# A minibinder against a Marinomonas 3'-5' exoribonuclease

Target, the 3'-5' exoribonuclease from Marinomonas: MKVIVTDIETKDTLQTAVILSIGAVVVDTDTLTIGETFYCVMDENQPGRTVSESTMVWWEKQKKENPEAWSAAFPRYSMTFLKEGLNIFKEWIEETGIKRPQVFGNGPEFDNMILEHAFKTELGRSAPWDFGSNQSIRTAVLFGRELLGINPKYELSFEGCQHIAISDALHEARTLIEILKAFKGALKTEVAA

Starting binder: SLTPAEKEVERMALAEAKKPLPMAVTEEFKKRLRRAIIRYREAGGPDPYEFLKSLRTILRLVR

Backbone model:
């Protein structure tokens, strides 16, 4: 089957956060491969959405220490308004052809909850996935560590720039794939024995 | 010693762990699973019921 891994960049940690960008990646769990990708950077001017001081202090640190990530999150021009970005994301999910997708956030109490809130307030609709379809990369990592003795999140080299939504989503997708590979291998060994 | 709330969480986790997994697994894997649930509950980790539901989802993805 195919699942979606998503990562967002924001100006707050509340469900009402300003959403700076959305990254998403399709993972084919039959072939254990990366599929289609999505990346959208949105205009930070989002009336009614929130900004936290601690998150902005963290972004000021990124401006110095990781200027590529900062520049990606805060482009000089309005690229896309939030409502338009959410519509493009919804259309991308639909174009994948995945029925009732499982959506992995890192974790869903941040990525998925903020997106679900934004779909409701901006488009007047639910996110294009079921309430019960929210899944957690952090929980998958926990399973890999505690049941299989692996920790691919920190063992895989990071490709691209950390804290760019699509780069983070790809790393999370590769992490998920290594965990699924390890489970598939361990279950074949456990059944064969 | 467990509080009444902790005993109920353990009861739910043990009941959930008795349910069939979506594929056959060895007794060694079942032992590791039970040990992982107990360790995380003792450390104040995630709800064992939600832990097992999430694990069943992962196992279905790799079956």
């Amino acid at each position: 089957m195919k699942v979606i891994v998503t990562d967002i960049e924001t100006k707050d940690t509340l469900q009402t956060a300003v959403i700076l960008s959305i990254g998403a990646v399709v993972v084919d769990t039959d072939t254990l491969t990366i599929g289609e990708t999505f990346y959208c950077v949105m205009d930070e001017n989002q009336p009614g959405r929130t900004v936290s001081e601690s998150t902005m202090v963290w972004w000021e640190k990124q401006k110095k220490e990781n200027p590529e990530a900062w520049s990606a999150a805060f482009p000089r021009y309005s690229m896309t308004f939030l409502k338009e970005g959410l519509n493009i994301f919804k259309e991308w999910i639909e174009e994948t052809g995945i029925k009732r997708p499982q959506v992995f956030g890192n974790g869903p109490e941040f990525d998925n909850m903020i997106l679900e809130h934004a779909f409701k307030t901006e488009l007047g609709r639910s996110a294009p996935w079921d309430f019960g379809s929210n899944q957690s990369i952090r929980t998958a990592v926990l399973f890999g560590r505690e049941l299989l003795g692996i920790n691919p999140k920190y063992e895989l080299s990071f490709e691209g720039c950390q804290h760019i939504a699509i780069s983070d989503a790809l790393h999370e997708a590769r992490t998920l794939i290594e965990i699924l590979k390890a489970f598939k291998g361990a279950l074949k060994t456990e059944v064969a024995a | 010693s467990l509080t009444p709330a902790e005993k109920e969480v353990e009861r739910m986790a043990l009941a959930e762990a008795k349910k069939p997994l979506p594929m056959a697994v060895t007794e060694e894997f079942k032992k590791r699973l039970r040990r992982a649930i107990i360790r995380y509950r003792e450390a104040g980790g995630p709800d064992p019921y939600e832990f097992l539901k999430s694990l069943r989802t992962i196992l279905r993805l790799v079956r």

Every structure and change in binding described here is a computed prediction, not an experimental observation.

## The loop and helix 2

The first mutant carries two loop swaps, Ala24→Tyr and Thr26→Arg. In the starting binder, our first incumbent, Ala24 grazes target Val191 and Thr26 rests against target Glu190. Swapping in this pair is predicted to leave a weaker binder. The mutant has no reliable placement on the target, so contacts cannot show which of the larger side chains is responsible.

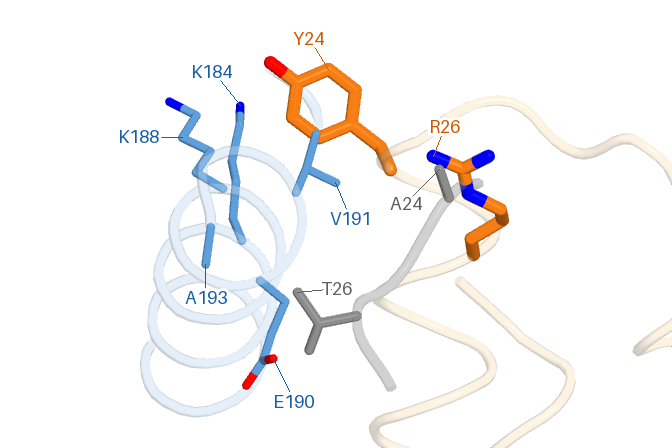
Ala24→Tyr and Thr26→Arg overlaid on the earlier pose, with old side chains gray, new ones orange and target residues, including Glu190 and Val191, blue. Only one of the repeated predictions is pictured each time, with dashes for its possible hydrogen bonds; the text counts only contacts that most of the models share.

Arg32→Tyr replaces a helix 2 residue that hydrogen-bonds to the backbone of target Leu147. The result is a predicted loss of affinity. Although the new binding geometry is uncertain, a stiff, neutral ring plausibly suits this site less than a flexible, positively charged chain.

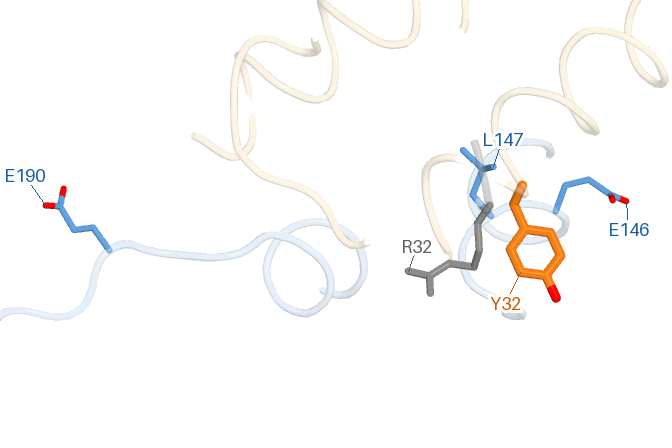
Arg32→Tyr beside target Glu146, Leu147 and Glu190.

## Helix 3 and the surrounding surface

The next mutant combines Arg39→Asn in helix 2 with Leu61→Arg in helix 3. Arg39 forms a salt bridge with target Glu146. Leu61 nestles among target Met1, Val3, Thr29 and Phe104, and its backbone hydrogen-bonds to that threonine. Under these swaps, the interface is expected to weaken. No dependable pose emerges, and either losing the salt bridge or putting charge into a largely nonpolar pocket could be the cause.

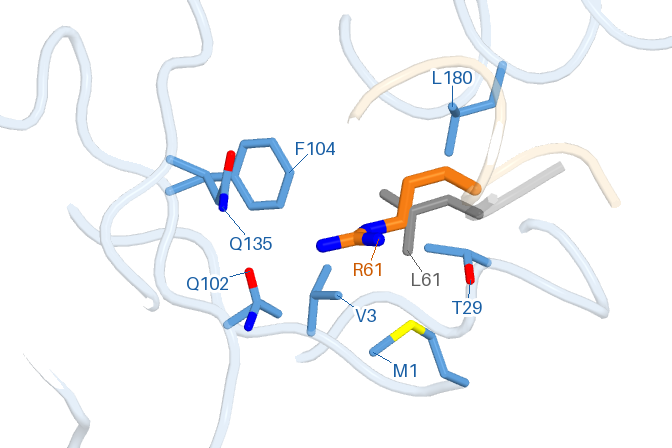
Leu61→Arg among target Met1, Val3, Thr29 and Phe104.

Phe29→Lys in helix 2 and Leu59→Ile in helix 3 alter two binder residues that lean on target Phe183. Placed in the incumbent, they shift predicted binding unfavorably. The new contacts are unresolved. Lysine seems a poor substitute for a ring on this nonpolar surface, but the isoleucine may also contribute.

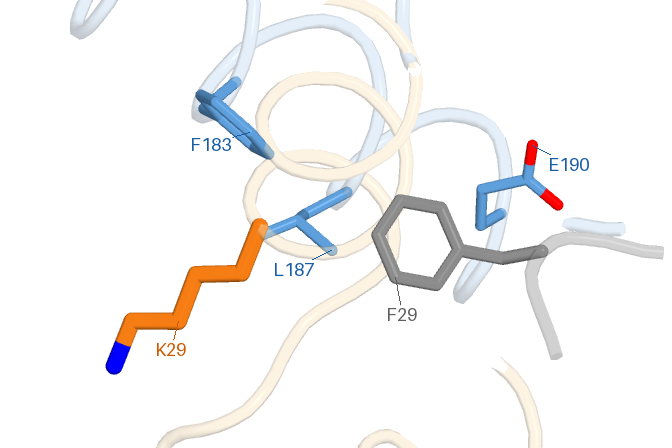
Phe29→Lys overlaid on the earlier pose, near target Phe183, Leu187 and Glu190.

Pro46→Glu changes a residue in the loop before helix 3 that has no lasting contact with the target. This swap leaves predicted affinity about as it is, and is not kept. The glutamate finds no steady partner either, which probably explains the tolerance.

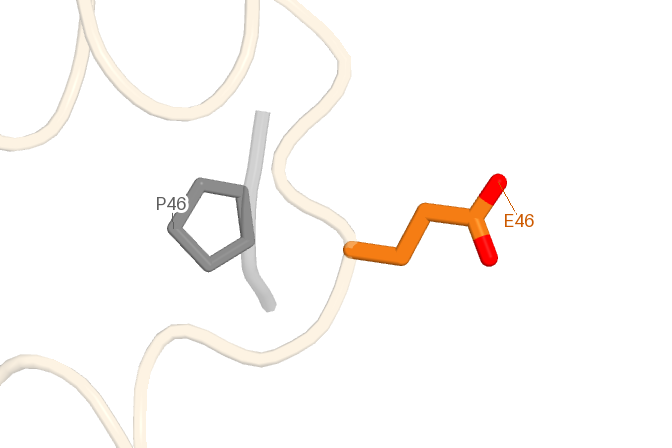
Pro46→Glu, with the old binder overlaid on the new pose and no target residue close enough to draw.

Phe29→Met comes paired with Leu55→Lys. Binder Phe29 touches target Phe183, while Leu55, in helix 3, meets target Phe143, Leu147 and Phe183. With these swaps, computed binding comes out weaker than for the incumbent. The mutant cannot be placed with confidence. Burying lysine among hydrophobic side chains is a likely cost, though its effect cannot be separated from the methionine's.

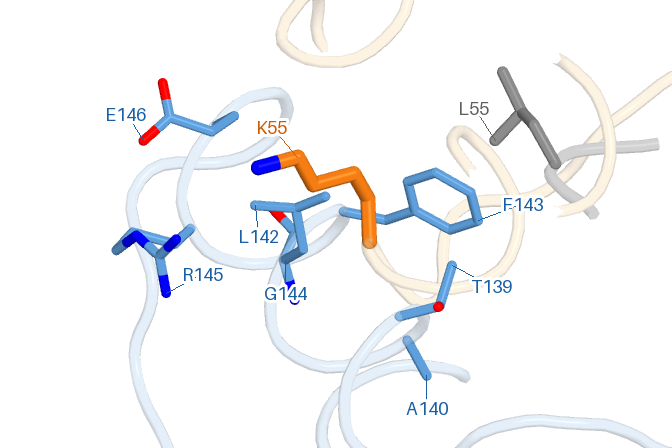
Leu55→Lys overlaid on the earlier pose, near target Thr139, Leu142 and Phe143.

Leu61→Lys changes only the leucine lying against target Met1, Val3, Thr29 and Phe104. Swapping in lysine is expected to make the design a weaker binder. The pose is uncertain, but here the loss belongs to one position. Presumably the pocket offers too little to compensate for stripping water from a charged group.

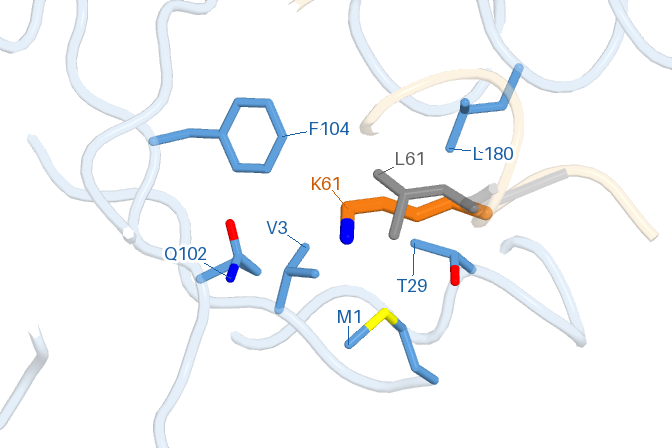
Leu61→Lys among target Met1, Val3, Phe104 and Leu180.

Leu33→Asn and Leu59→Ile replace binder leucines that touch target Leu147 and Phe183, respectively. This mutant gives a predicted drop in affinity, with no trustworthy pose. A polar amide in helix 2 may cover the target's leucine poorly, or isoleucine's branch near the backbone may disturb helix 3.

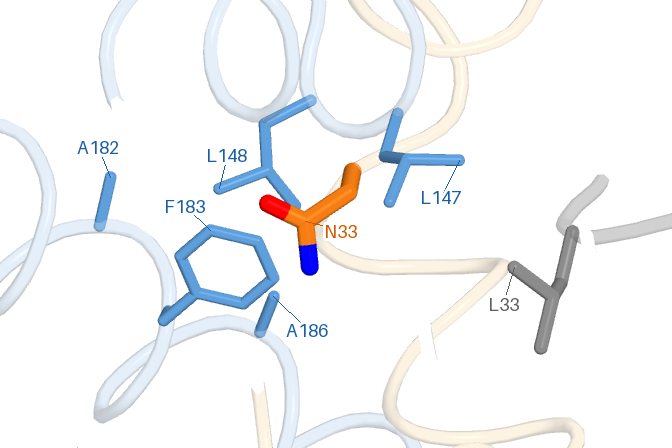
Leu33→Asn overlaid on the earlier pose, near target Leu147, Leu148 and Phe183.

Val25→Ile enlarges a loop residue that brushes target Leu187, and Phe29→Tyr adds a hydroxyl to the ring against target Phe183. Under this pair, the modelled interface becomes weaker. Both swaps look conservative, and without a reliable pose, contacts offer no explanation.

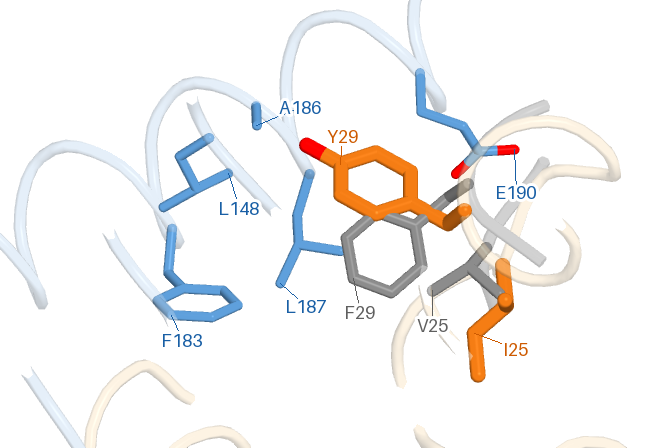
Phe29→Tyr and Val25→Ile near target Leu148, Phe183 and Leu187.

Ser54→Asp and Leu61→Gly both lie in helix 3, where Ser54 sits against target Phe143 and Leu61 occupies the pocket by target Val3 and Phe104. Introduced into the incumbent, they move predicted binding in an unfavorable direction. The resulting arrangement is unclear. Glycine would leave the pocket empty and loosen the helix, while aspartate would bring charge against a nonpolar ring.

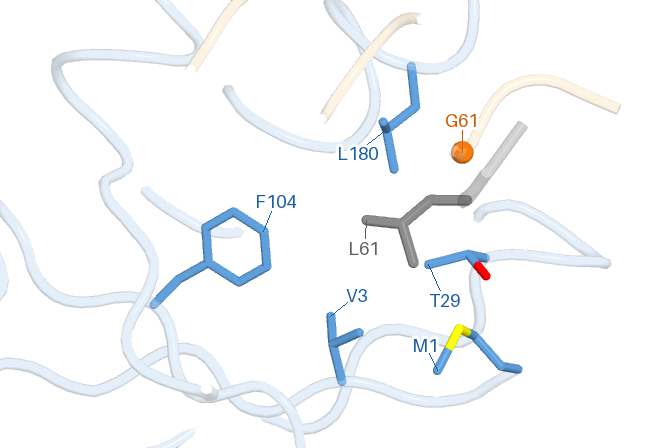
Leu61→Gly overlaid on the earlier pose, among target Met1, Val3, Thr29 and Phe104.

Leu61→Pro alters the same pocket residue, whose backbone also bonds to target Thr29. This swap weakens predicted affinity and yields no convincing pose. Proline lacks both leucine's reach and the amide hydrogen that a helix normally uses, so packing and helical shape may suffer together.

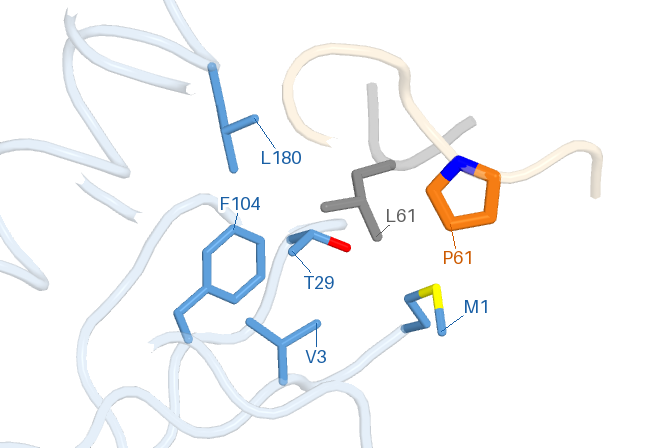
Leu61→Pro overlaid on the earlier pose, among target Val3, Thr29, Phe104 and Leu180.

Thr26→Ser and Arg39→Gln change the binder's contact with target Glu190 and its salt bridge to target Glu146. With both, predicted binding comes out about equal to that of the incumbent, which stays. Ser26 keeps the contact and adds a hydrogen bond to Glu190, Gln39 only skims Glu146, and binder Leu55 loses touch with target Leu147. The salt bridge may be dispensable, or the new bond may offset its loss.

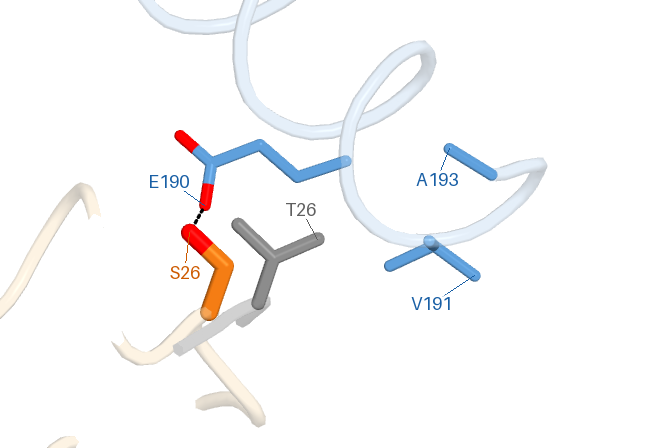
Thr26→Ser beside target Glu190, Val191 and Ala193.

Ala24→Ile accompanies Ile58→Val. Ala24 lightly touches target Val191, whereas Ile58, in helix 3, presses against target Phe104, Phe143 and Phe183. Swapping in the two is predicted to give a weaker binder. No firm pose is available. Valine may underfill the aromatic cluster, although the bulkier loop residue could also matter.

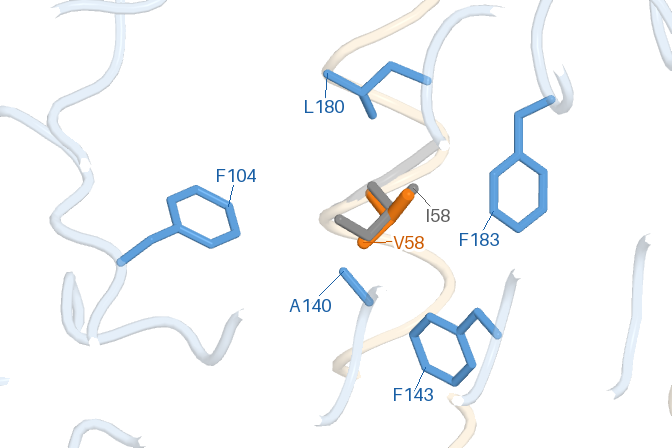
Ile58→Val among target Phe104, Phe143 and Phe183.

## The loops and the patch around target Leu147

The incumbent is still the starting binder. Gly45→Glu changes a loop residue with no persistent target contact. The mutant shows a predicted gain in affinity and becomes the incumbent. Glu45 has no steady partner either, but elsewhere binder Ala24 settles against target Lys188 with a backbone hydrogen bond, and binder Thr26 trades its contact with target Glu190 for a backbone bond to target Ala186. The benefit may be indirect, since local contacts do not explain it.

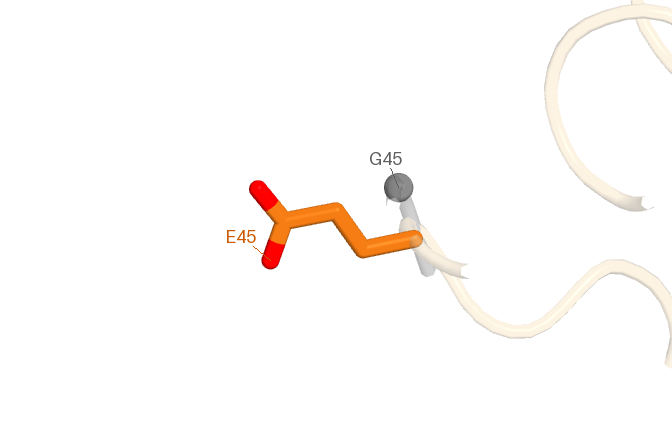
Gly45→Glu, with no target residue near enough to draw.

Leu21→Phe and Phe51→Leu are made with Glu45 in place. Loop residue Leu21 has no stable target contact, while Phe51, in helix 3, lies against target Leu142, Phe143 and Leu147. Under these swaps, the predicted interface becomes far stronger, and both are kept.

The binder shifts. Its Phe21 reaches target Leu187, and Leu51 retains only Phe143. Binder Ala24 leaves target Lys188 for Leu187 and Glu190, binder Met23 releases Leu187, and binder Arg32 regains its bond to the backbone of target Leu147. A new hydrophobic anchor in the loop, a smaller residue that lets helix 3 settle, or both could account for the gain.

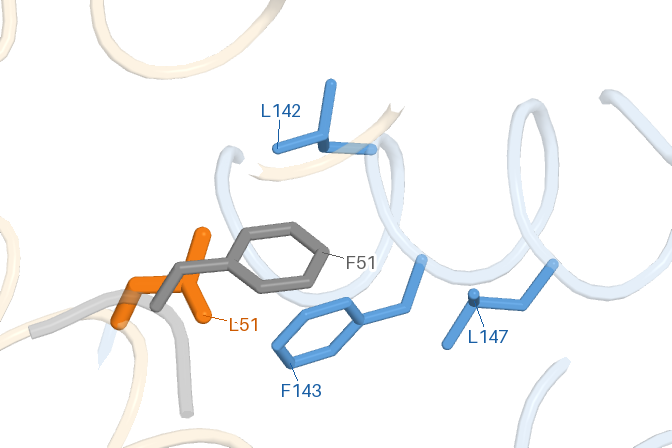
Phe51→Leu beside target Leu142, Phe143 and Leu147.

Ala36→His enlarges a helix 2 residue that rests on target Glu146. Placed in the incumbent, it shifts predicted binding very unfavorably and is discarded. Histidine touches target Leu142, Phe143, Glu146 and Leu147, and the binder moves, picking up contacts with target Leu148, Lys188 and Thr189. However, binder Arg32 and Arg35 lose their hydrogen bonds to the target backbone, and binder Ala24 leaves target Glu190. The ring probably wedges apart surfaces that alanine lets approach closely, so added contacts need not mean a better fit.

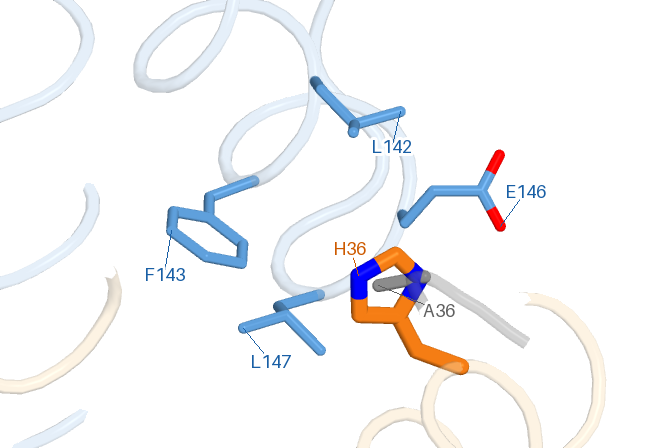
Ala36→His against target Leu142, Phe143, Glu146 and Leu147.

Lys19→Ala is paired with Arg32→Lys. Loop residue Lys19 has no regular partner, while Arg32 lies against target Leu147 and bonds to its backbone. The pair improves predicted affinity and joins the incumbent. Lys32 keeps the packing without the hydrogen bond, and Ala19 just reaches target Lys188. Binder Pro20 gains a backbone bond to Lys188, and binder Phe21 spreads onto target Phe183 and Ala186. Meanwhile, binder Ala24 loses target Leu187 and Glu190, and binder Arg35 loses its bond to the backbone of target Glu146. A better-seated loop may outweigh these losses, but neither swap can be credited alone.

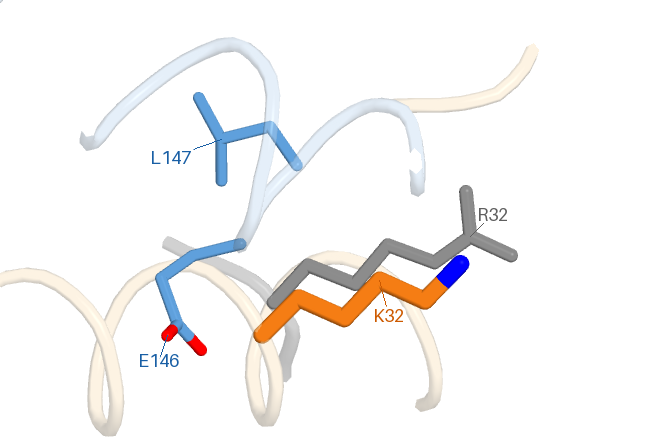
Arg32→Lys beside target Glu146 and Leu147.

## The whole interface

The best design carries Lys19→Ala, Leu21→Phe, Arg32→Lys, Gly45→Glu and Phe51→Leu, and is predicted to bind far better than the starting binder.

Its sequence: SLTPAEKEVERMALAEAKAPFPMAVTEEFKKKLRRAIIRYREAGEPDPYELLKSLRTILRLVR

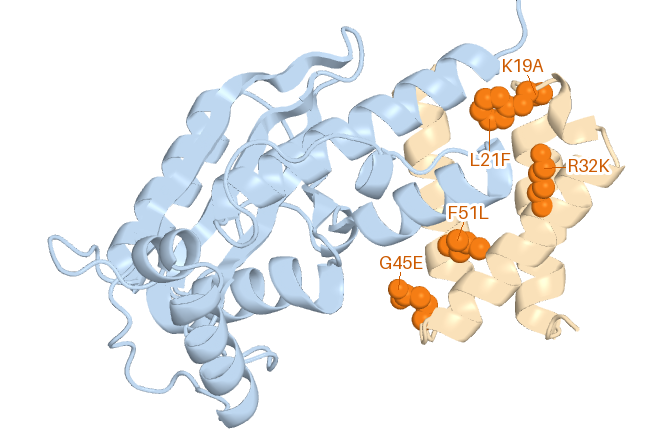
The final complex, with the target pale blue, the binder pale orange and side chains that differ from the start as orange spheres.

Against this target, the predictions favor a hydrophobic face on binder helix 3. Leu51 and Leu55 cover target Phe143, Ile58 spans target Phe143 and Phe183, Val62 meets target Leu180 and Phe183, and Leu61 fills the pocket by target Val3 and Phe104. In the binder's loop, they favor aromatic Phe21, tested only together with Leu51, beside a backbone bond to target Lys188.

On helix 2, the favored pattern is nonpolar Phe29 and Leu33 against target Leu147, a flexible, positive residue at 32 and a small one at 36. Charge suits the rim: binder Arg35 and Arg39 pair with target Glu146, and in the final complex binder Glu45 pairs with target Arg138, despite lying near target Glu109.

The clearest swaps to avoid, by these predictions, are lysine or proline at binder position 61, tyrosine at 32 and especially histidine at 36. Paired swaps also caution, less conclusively, against making binder positions 29, 33 and 55 polar or shortening Ile58.